# Designing a nanobody against a bacterial ferredoxin-type protein

The target, a bacterial 2Fe-2S ferredoxin-type domain-containing protein: MTQDNKCKVVFRKDGEKIQLDDIDTGKTLLEIANENDVQIDQACGGNGVCTTCMVKVKSGSENLNEMTEKEEMMGLDPEQPEVRLGCQCIVNGGCCDAEIAF

The starting nanobody: EVQLLESGGGLVQPGGSLRLSCAASGRTSSLILMAWFRQAPGKERELVSEINSYGYIYYADSVKGRFTISRDNSKNTLYLQMNSLKPEDTAVYYCNAFDRDDGPFDFYWGQGTLVTVSS

Predicted starting complex, target first:
């Protein structure tokens, strides 16, 4: 695969950082966390019908897909794109730095 | 700043009912999400139910059909009607609210109210 199909993801929780390098693109933040033993609440199982997987994107929002209809139905504002649901955010490249809400 | 105060917890026998209340005070005008979480001793906190400003509601599978969340916006109060209580529902129940206005990542938590379901 090309170099461009990899990304870097930083998760932040309770003052701790977990940096993940060489992550395949096209996965959600929740999938990436699950595959790398980073705990994110997922009461609905990643179906976008609850908010427990919420993150605040500190940097790298441009590397994520646009806010989904599920996110908007849950009350998130596409004009404030730093607050997202981790199960709905697909990382398309570059770097993403996300603070876990719960 | 928002302050959340839970009430309504107590000791109840299996099969019984309780109604929890969470009074919100302070700058409540932009709260977009309110929720009940619970934490049993030695366990991680878990979402019980949440309701957003559009009225969409989520219930955890373990409480669906037994618990009902509701919100009275005129009183800034969140409720949880808990019916058919089981020993597994024993926990400290926390009210939670989210304000997405500009500023820090602002979740507000109450201090909790204890629910004990025991013979």
């Amino acid at each position: 695969m090309t170099q461009d199909n990899k990304c870097k993801v930083v998760f932040r929780k309770d003052g701790e950082k977990i940096q993940l390098d060489d992550i395949d693109t096209g996965k959600t933040l929740l999938e990436i966390a699950n595959e790398n033993d980073v705990q994110i609440d997922q009461a609905c199982g990643g179906n976008g019908v609850c908010t427990t997987c919420m993150v605040k994107v500190k940097s790298g929002s441009e590397n994520l897909n646009e806010m989904t209809e599920k996110e908007e139905m849950m009350g998130l504002d596409p004009e404030q794109p730093e607050v997202r649901l981790g199960c709905q955010c697909i990382v398309n490249g570059g770097c993403c730095d996300a603070e876990i809400a719960f | 700043e928002v302050q959340l105060l839970e009430s309504g917890g107590g000791l109840v026998q299996p099969g019984g009912s309780l109604r929890l209340s969470c009074a919100a005070s302070g700058r409540t005008s932009s709260l977009i999400l309110m929720a009940w979480f619970r934490q049993a001793p030695g366990k991680e906190r878990e979402l019980v139910s949440e309701i957003n400003s559009y009225g969409y509601i989520y219930y955890a599978d373990s409480v669906k059909g037994r618990f009902t969340i509701s919100r009275d916006n005129s009183k800034n109060t969140l409720y949880l009607q808990m019916n058919s209580l089981k020993p597994e529902d024993t926990a400290v129940y926390y009210c939670n609210a989210f304000d997405r206005d500009d500023g820090p990542f602002d979740f507000y938590w109450g201090q909790g109210t204890l629910v004990t379901v025991s013979s």

The site is mostly loops, including target Ala43, Cys44, Val49 to Thr52, Gly75 to Asp77 and the terminal Phe102. Helical Glu72 to Met74 and strand residues Met54, Lys56 and Val83 also contribute. The nanobody meets this surface with its three binding loops (CDRs) and part of its framework.

Numbering runs sequentially along each chain, without an antibody scheme. Every swap is in the binder, and each trial is compared with the best design so far, the current lead. All structures and changes in binding come from computation, not experiment.

## Trial 1: Asn52Gly, Tyr58Asp and Phe105Trp

In CDR2, Asn52 hydrogen-bonds to the backbone of target Met73 and Met74, while Tyr58 bonds to the backbone of target Ala43 and packs against Ala43, Cys44, Val49 and Cys50. In CDR3, Phe105 lies against target Val55, Lys56, Glu99 and Ala101. What happens when all three change?

Result: The swaps are predicted to weaken binding greatly. No reliable pose emerges, so the blame cannot be divided.

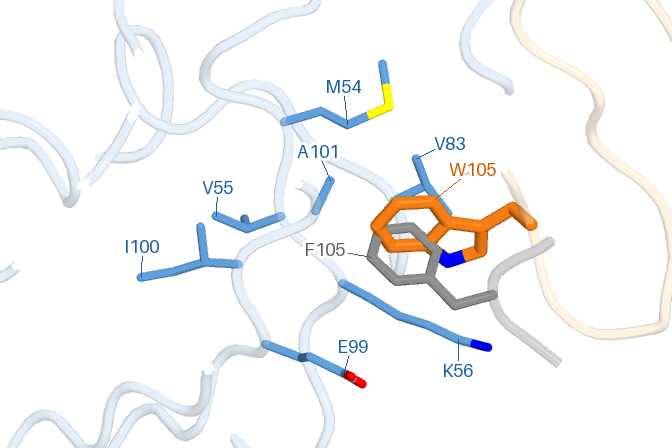
Phe105Trp near target Val55, Lys56, Glu99 and Ala101, with the old side chain gray, the new one orange and target residues blue. Here and below, any dashes link polar atoms that lie close in one sampled model; the discussion ignores those that don't recur across predictions.

## Trial 2: Glu50Ser

Glu50 in CDR2 rests against target Cys50 and Thr51, hydrogen-bonding to both the backbone and side chain of Thr51. Can a smaller polar residue do this job?

Result: This single swap is predicted to be very harmful, and the binding arrangement becomes uncertain. Serine is probably too short to reproduce glutamate's hydrogen bonds.

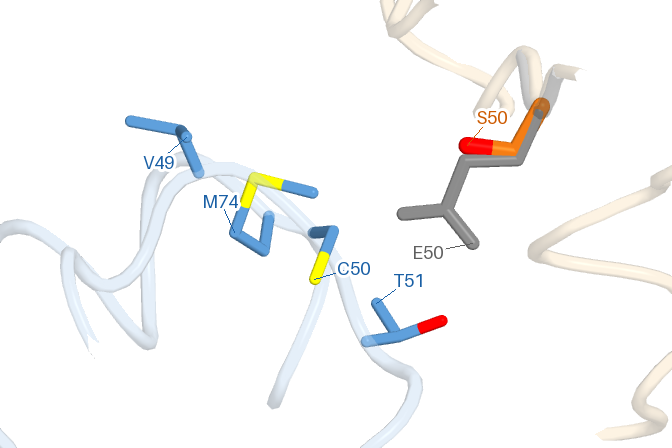
Glu50Ser, laid onto the earlier pose, near target Cys50 and Thr51.

## Trial 3: Tyr58Gln and Phe105Tyr

Glutamine replaces the ring covering the target's Ala43 to Cys50 loop, and the ring beside target Lys56 gains a hydroxyl. How do these polar swaps fare?

Result: Binding is predicted to weaken sharply, with no dependable pose. Lost ring packing at position 58 is one possible cause.

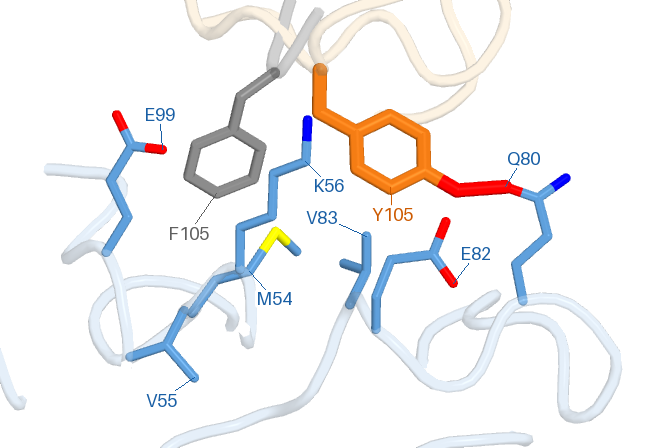
Phe105Tyr near target Val55, Lys56 and Glu99.

## Trial 4: Leu33His, Glu50Lys and Arg100Tyr

Leu33 in CDR1 touches target Thr51, Glu50's partner. Arg100 in CDR3 bonds to the backbone of target Gly75 and leans on Asp77. What follows from replacing all three?

Result: The combination is predicted to be very harmful, and the nanobody cannot be placed with confidence. Lysine cannot accept hydrogen bonds as glutamate does, though the other swaps may also matter.

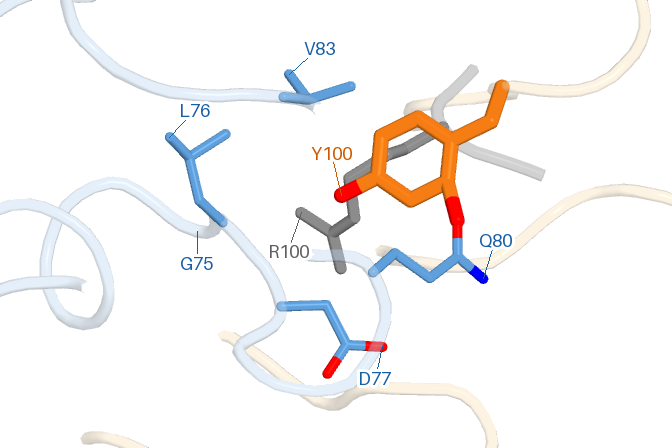
Arg100Tyr near target Gly75, Leu76 and Asp77.

## Trial 5: Leu33Lys and Glu50Tyr

Both old residues contact target Thr51. Do a positive charge and an aromatic ring suit that spot?

Result: The pair is predicted to weaken binding severely, again without a trustworthy pose. This fits a need for Glu50's hydrogen bonds, although Lys33 could contribute.

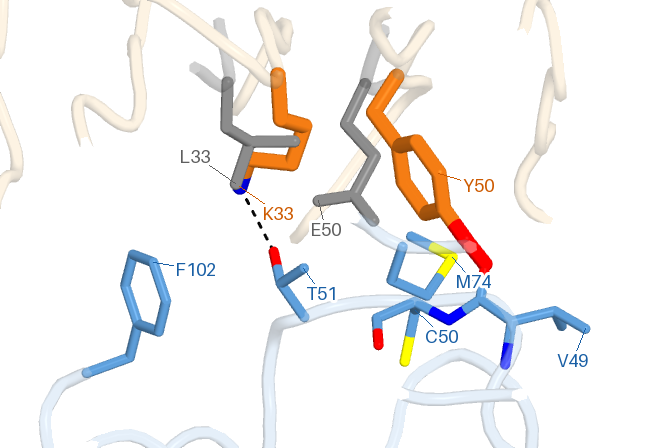
Glu50Tyr and Leu33Lys near target Cys50, Thr51 and Met74.

## Trial 6: Ser53Arg

Ser53 in CDR2 makes no lasting contact with the target. Does a long, charged side chain make a difference?

Result: The swap is predicted to be harmless, with binding about unchanged. Arg53 finds no stable partner either, although binder Arg100 gains a salt bridge to target Asp77. The starting design remains the current lead.

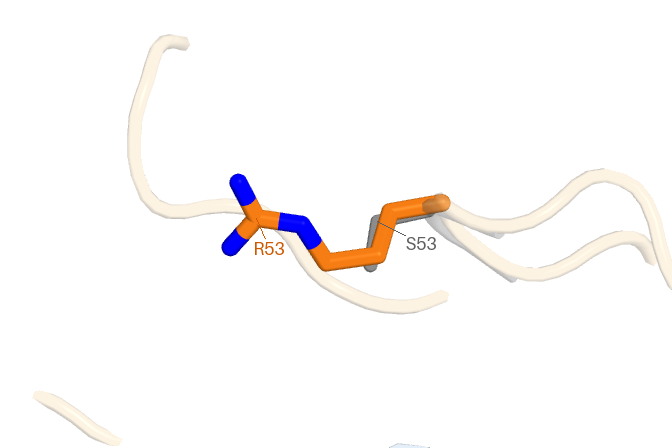
Ser53Arg, with no target residue close enough to be drawn.

## Trial 7: Asn52Ser, Ser53Arg and Phe107Leu

Asn52 bonds to the backbone of target Met73 and Met74, Ser53 has no steady partner, and Phe107 in CDR3 covers target Met54, Ala101 and Phe102. What if Arg53 comes with two smaller side chains?

Result: Together they are predicted to strengthen binding, and this becomes the current lead. Ser52 keeps the Met73 bond and packs against Met74, Leu107 retains only Phe102, and Arg53 stays free. Binder Leu33 now reaches target Met74, and the Arg100 salt bridge reappears. Smaller residues may let the surfaces settle together, but no single swap can be credited.

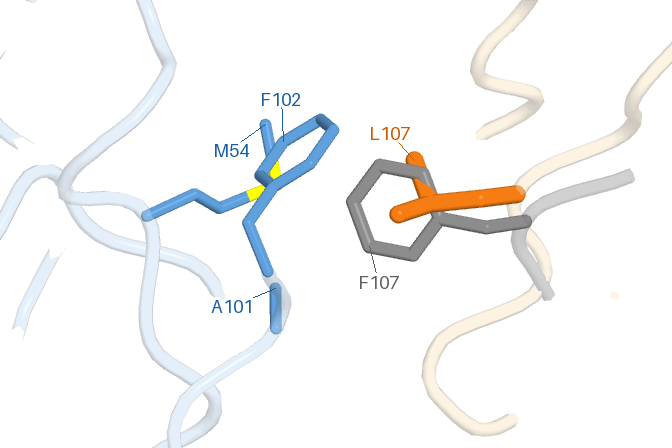
Phe107Leu near target Met54, Ala101 and Phe102.

## Trial 8: Leu33Phe and Asp102Leu

Leu33 now touches target Thr51 and Met74, while Asp102 in CDR3 has no consistent contact. How do two more hydrophobic residues fare?

Result: They are predicted to be helpful, and both join the current lead. Phe33 packs against target Thr51, Met54 and Phe102, giving up Met74, while Leu102 has no steady partner. Binder Glu50 and Phe105 lose their packing with target Cys50 and Val83, respectively. The ring plausibly fills a hydrophobic hollow, though removing a negative charge near an acidic target may also help.

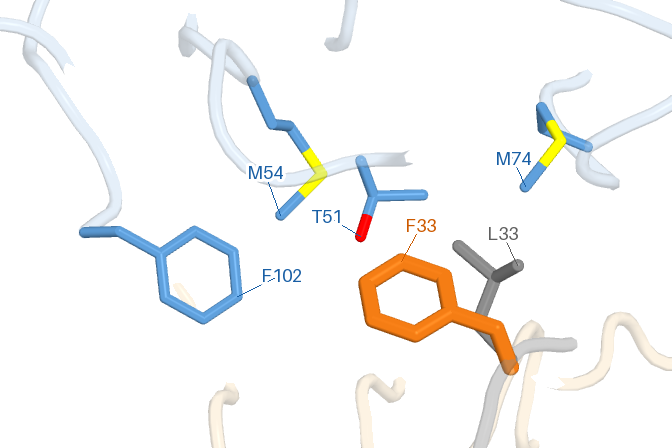
Leu33Phe near target Thr51, Met54, Met74 and Phe102.

## Trial 9: Phe33Tyr, Tyr54Trp and Tyr58Phe

Phe33 sits among target Thr51, Met54 and Phe102, Tyr54 in CDR2 rests on target Gly75, and Tyr58 both covers and bonds to the target's Ala43 loop. Are aromatic residues interchangeable here?

Result: These swaps are predicted to weaken binding greatly. Tyr33 keeps only Thr51, Trp54 just grazes Gly75, and Phe58 keeps its packing but loses the hydrogen bond. Adding a hydroxyl in a greasy spot and removing one from a bonding spot could each be costly.

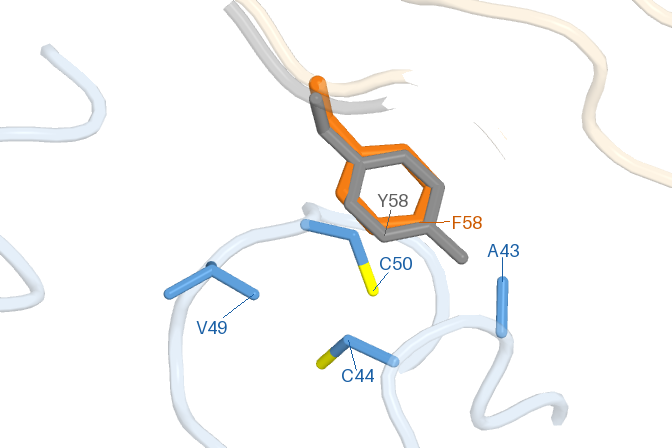
Tyr58Phe near target Ala43, Cys44, Val49 and Cys50.

## Trial 10: Phe33Ala

Only the ring touching target Thr51, Met54 and Phe102 is removed. How much does it matter?

Result: Its removal is predicted to be very harmful. Ala33 holds no steady contact, suggesting that this position needs hydrophobic bulk to reach the target.

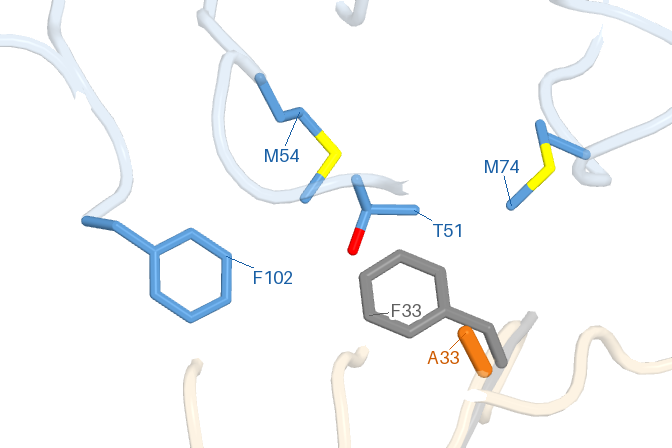
Phe33Ala near target Thr51, Met54 and Phe102.

## Trial 11: Phe33Ala, Tyr54Asn and Tyr56Asn

Phe33Ala returns with swaps of two CDR2 tyrosines: Tyr54, on target Gly75, and Tyr56, on target Met73. What do the asparagines change?

Result: Binding is again predicted to weaken greatly. Both asparagines bond to the backbone of target Met73, but Ala33 only brushes Thr51, and binder Tyr58 slips off target Val49 and Cys50. The new bonds apparently cannot repay the lost packing.

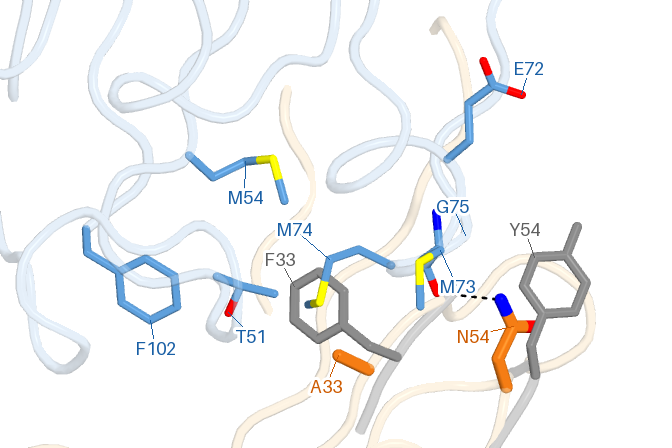
Tyr54Asn and Phe33Ala near target Thr51, Met54, Met73 and Gly75.

## Trial 12: Arg100Gly

In the current lead, Arg100 only grazes target Gln80. What does deleting its side chain do?

Result: The swap is predicted to strengthen binding and is carried forward. Gly100 also only grazes Gln80, but its neighbors gain: binder Ile32 packs against target Leu76, Arg53 against target Gly75, and Phe105's backbone bonds to target Lys56. Less bulk or more flexibility may let the loops seat better.

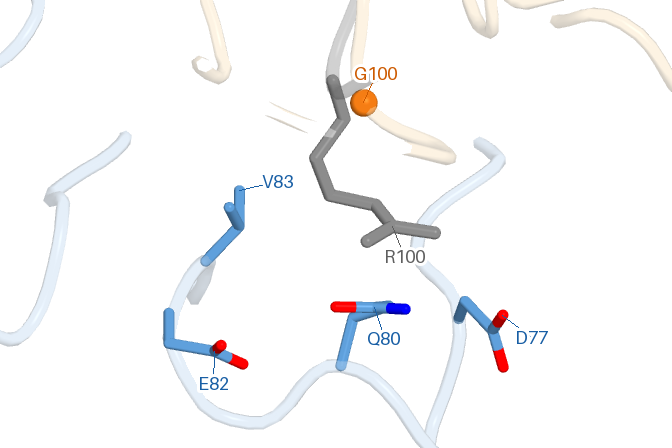
Arg100Gly near target Asp77, Gln80, Glu82 and Val83.

## Trial 13: Tyr54Asn, Phe105Trp and Leu107Phe

Tyr54 rests on target Gly75. Phe105, besides its bond to target Lys56, now packs against target Gln80, Glu82 and Val83, and Leu107 touches target Ala101 and Phe102. How does a smaller residue in CDR2 combine with larger ones in CDR3?

Result: The set is predicted to be very harmful. Asn54 bonds to the backbone of target Glu72, Phe107 adds target Met54, and Trp105 moves to target Met54, Val55, Lys56, Glu99 and Ala101, hydrogen-bonding to Glu99. These contacts do not readily explain the loss, though CDR3 may be displaced from a better position.

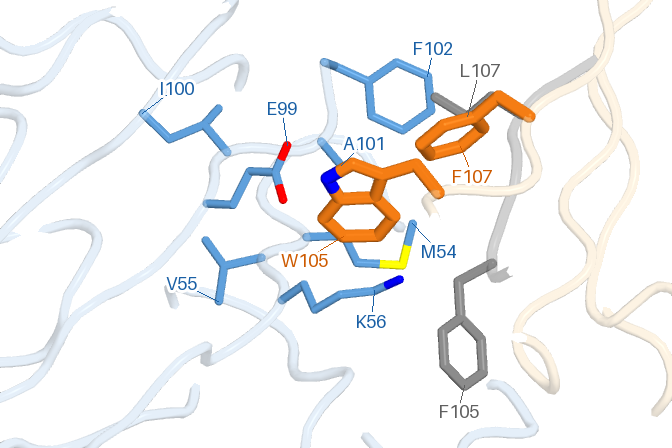
Phe105Trp and Leu107Phe, with the old binder laid onto the new pose, near target Met54, Lys56, Glu99, Ala101 and Phe102.

## Trial 14: Tyr58Ser

Tyr58 bonds to target Ala43 and covers Ala43, Cys44, Val49 and Cys50. Is a hydroxyl without the ring enough?

Result: Serine is predicted to weaken binding greatly. It bonds to the backbone of target Val49 instead and loses all of that packing, so the ring probably supplies both surface and reach.

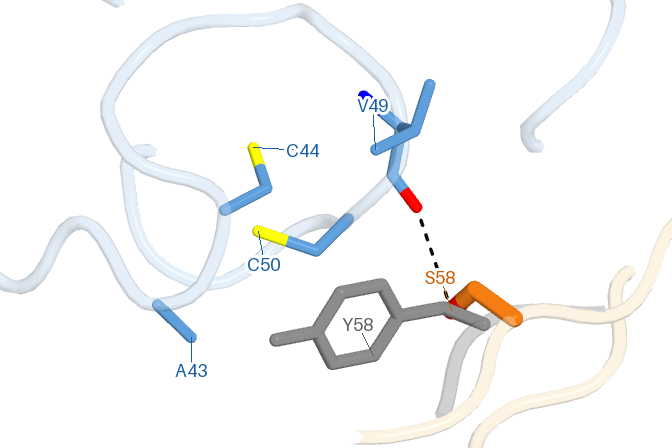
Tyr58Ser near target Ala43, Cys44, Val49 and Cys50.

## Trial 15: Asp101Glu

Asp101 in CDR3 bonds through its backbone to target Gln80 and sits near the like charge of target Asp77. What does lengthening it do?

Result: The swap is predicted to be harmless, but brings no clear gain and is not kept. Glu101 has no lasting contact, so relief from repulsion may offset the lost bond.

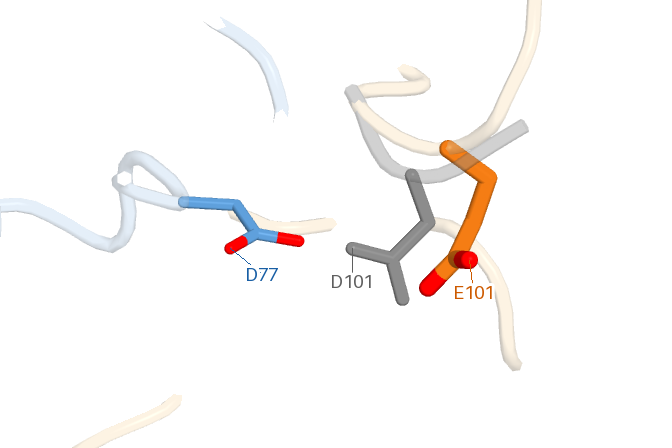
Asp101Glu near target Asp77.

## Trial 16: Tyr54Asn, Tyr58Met and Phe105Lys

The three old rings lie on target Gly75, the Ala43 loop and the patch around Val83, respectively. Can flexible side chains replace them?

Result: Binding is predicted to weaken sharply. Asn54 bonds to the backbone of target Glu72, Met58 touches only target Cys50, and Lys105 finds no steady partner. Binder Ser52 also loses its bond to target Met73. Reduced packing is the likely cause.

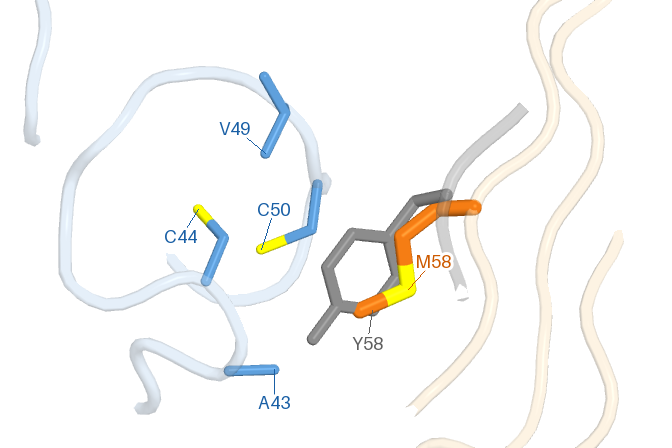
Tyr58Met near target Ala43, Cys44, Val49 and Cys50.

## Trial 17: Arg53Leu, Tyr58Leu and Leu107Trp

Arg53 now packs against target Gly75 and bonds to its backbone, Tyr58 holds the target's Ala43 loop, and Leu107 touches target Ala101 and Phe102. What do these hydrophobic replacements bring?

Result: They are predicted to be very harmful, leaving no credible pose. Leucine side chains cannot hydrogen-bond and tryptophan may crowd the interface, but the effects cannot be separated.

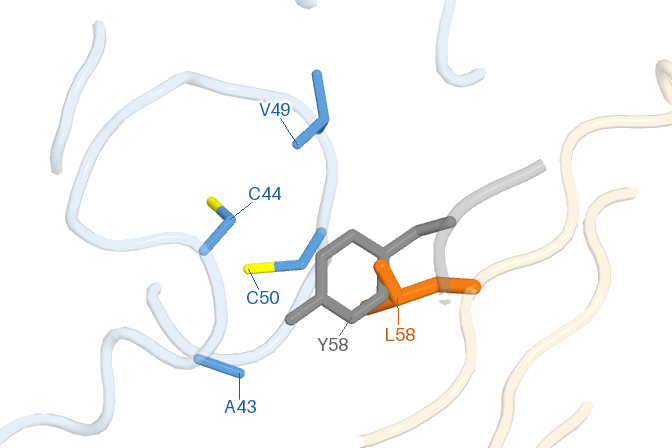
Tyr58Leu near target Ala43, Cys44, Val49 and Cys50.

## Trial 18: Tyr58His

Tyr58 spans target Ala43, Cys44, Val49 and Cys50. Can a smaller polar ring stand in?

Result: Histidine is predicted to weaken binding, though less than serine does. It keeps Cys44, Val49 and Cys50 but loses both the packing and the bond at Ala43, and binder Leu47 leaves target Cys50. A shorter ring seems to do only part of tyrosine's job.

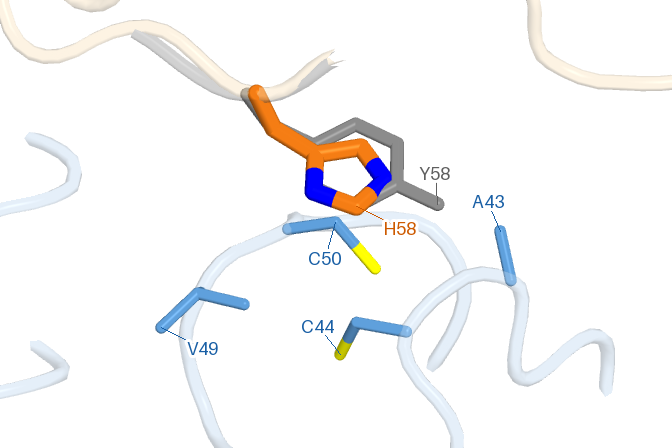
Tyr58His near target Ala43, Cys44, Val49 and Cys50.

## The best design

The design from trial 12 is the best overall. It carries Leu33Phe, Asn52Ser, Ser53Arg, Arg100Gly, Asp102Leu and Phe107Leu, and is predicted to bind far more strongly than the start, with a confidently modelled interface.

Its sequence: EVQLLESGGGLVQPGGSLRLSCAASGRTSSLIFMAWFRQAPGKERELVSEISRYGYIYYADSVKGRFTISRDNSKNTLYLQMNSLKPEDTAVYYCNAFDGDLGPFDLYWGQGTLVTVSS

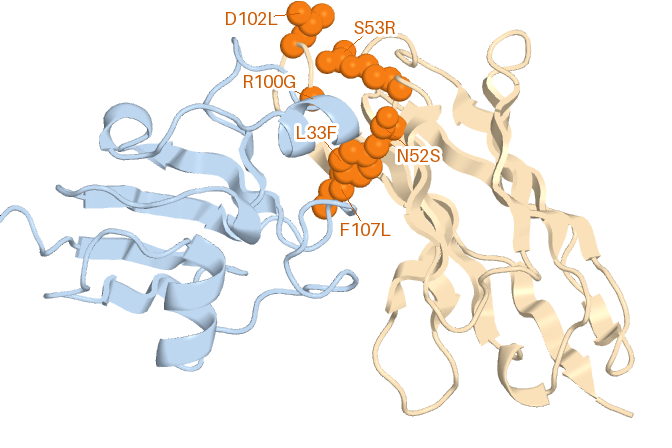
The whole final complex, with the target pale blue, the binder pale orange and side chains that differ from the start as orange spheres.

## What this target wants from a binder

The predictions favor three anchors, each supported by a single swap. Glu50 supplies hydrogen-bond acceptors for target Thr51. Tyr58 lays a ring over target Cys44, Val49 and Cys50 and reaches the Ala43 backbone with its hydroxyl. Phe33 provides nonpolar bulk against target Thr51, Met54 and Phe102.

Around them, binder Phe37, Leu47, Phe98 and Trp109 provide hydrophobic packing in the model, though none was varied. The predictions also favor glycine over arginine at position 100. Ser52, Arg53, Leu102, Leu107 and the rings of Tyr54, Tyr56 and Phe105 belong to the favored design, but that evidence comes from combined swaps.

The predictions argue against shortening the anchors, trading ring packing for isolated hydrogen bonds, or assuming that one aromatic residue can replace another.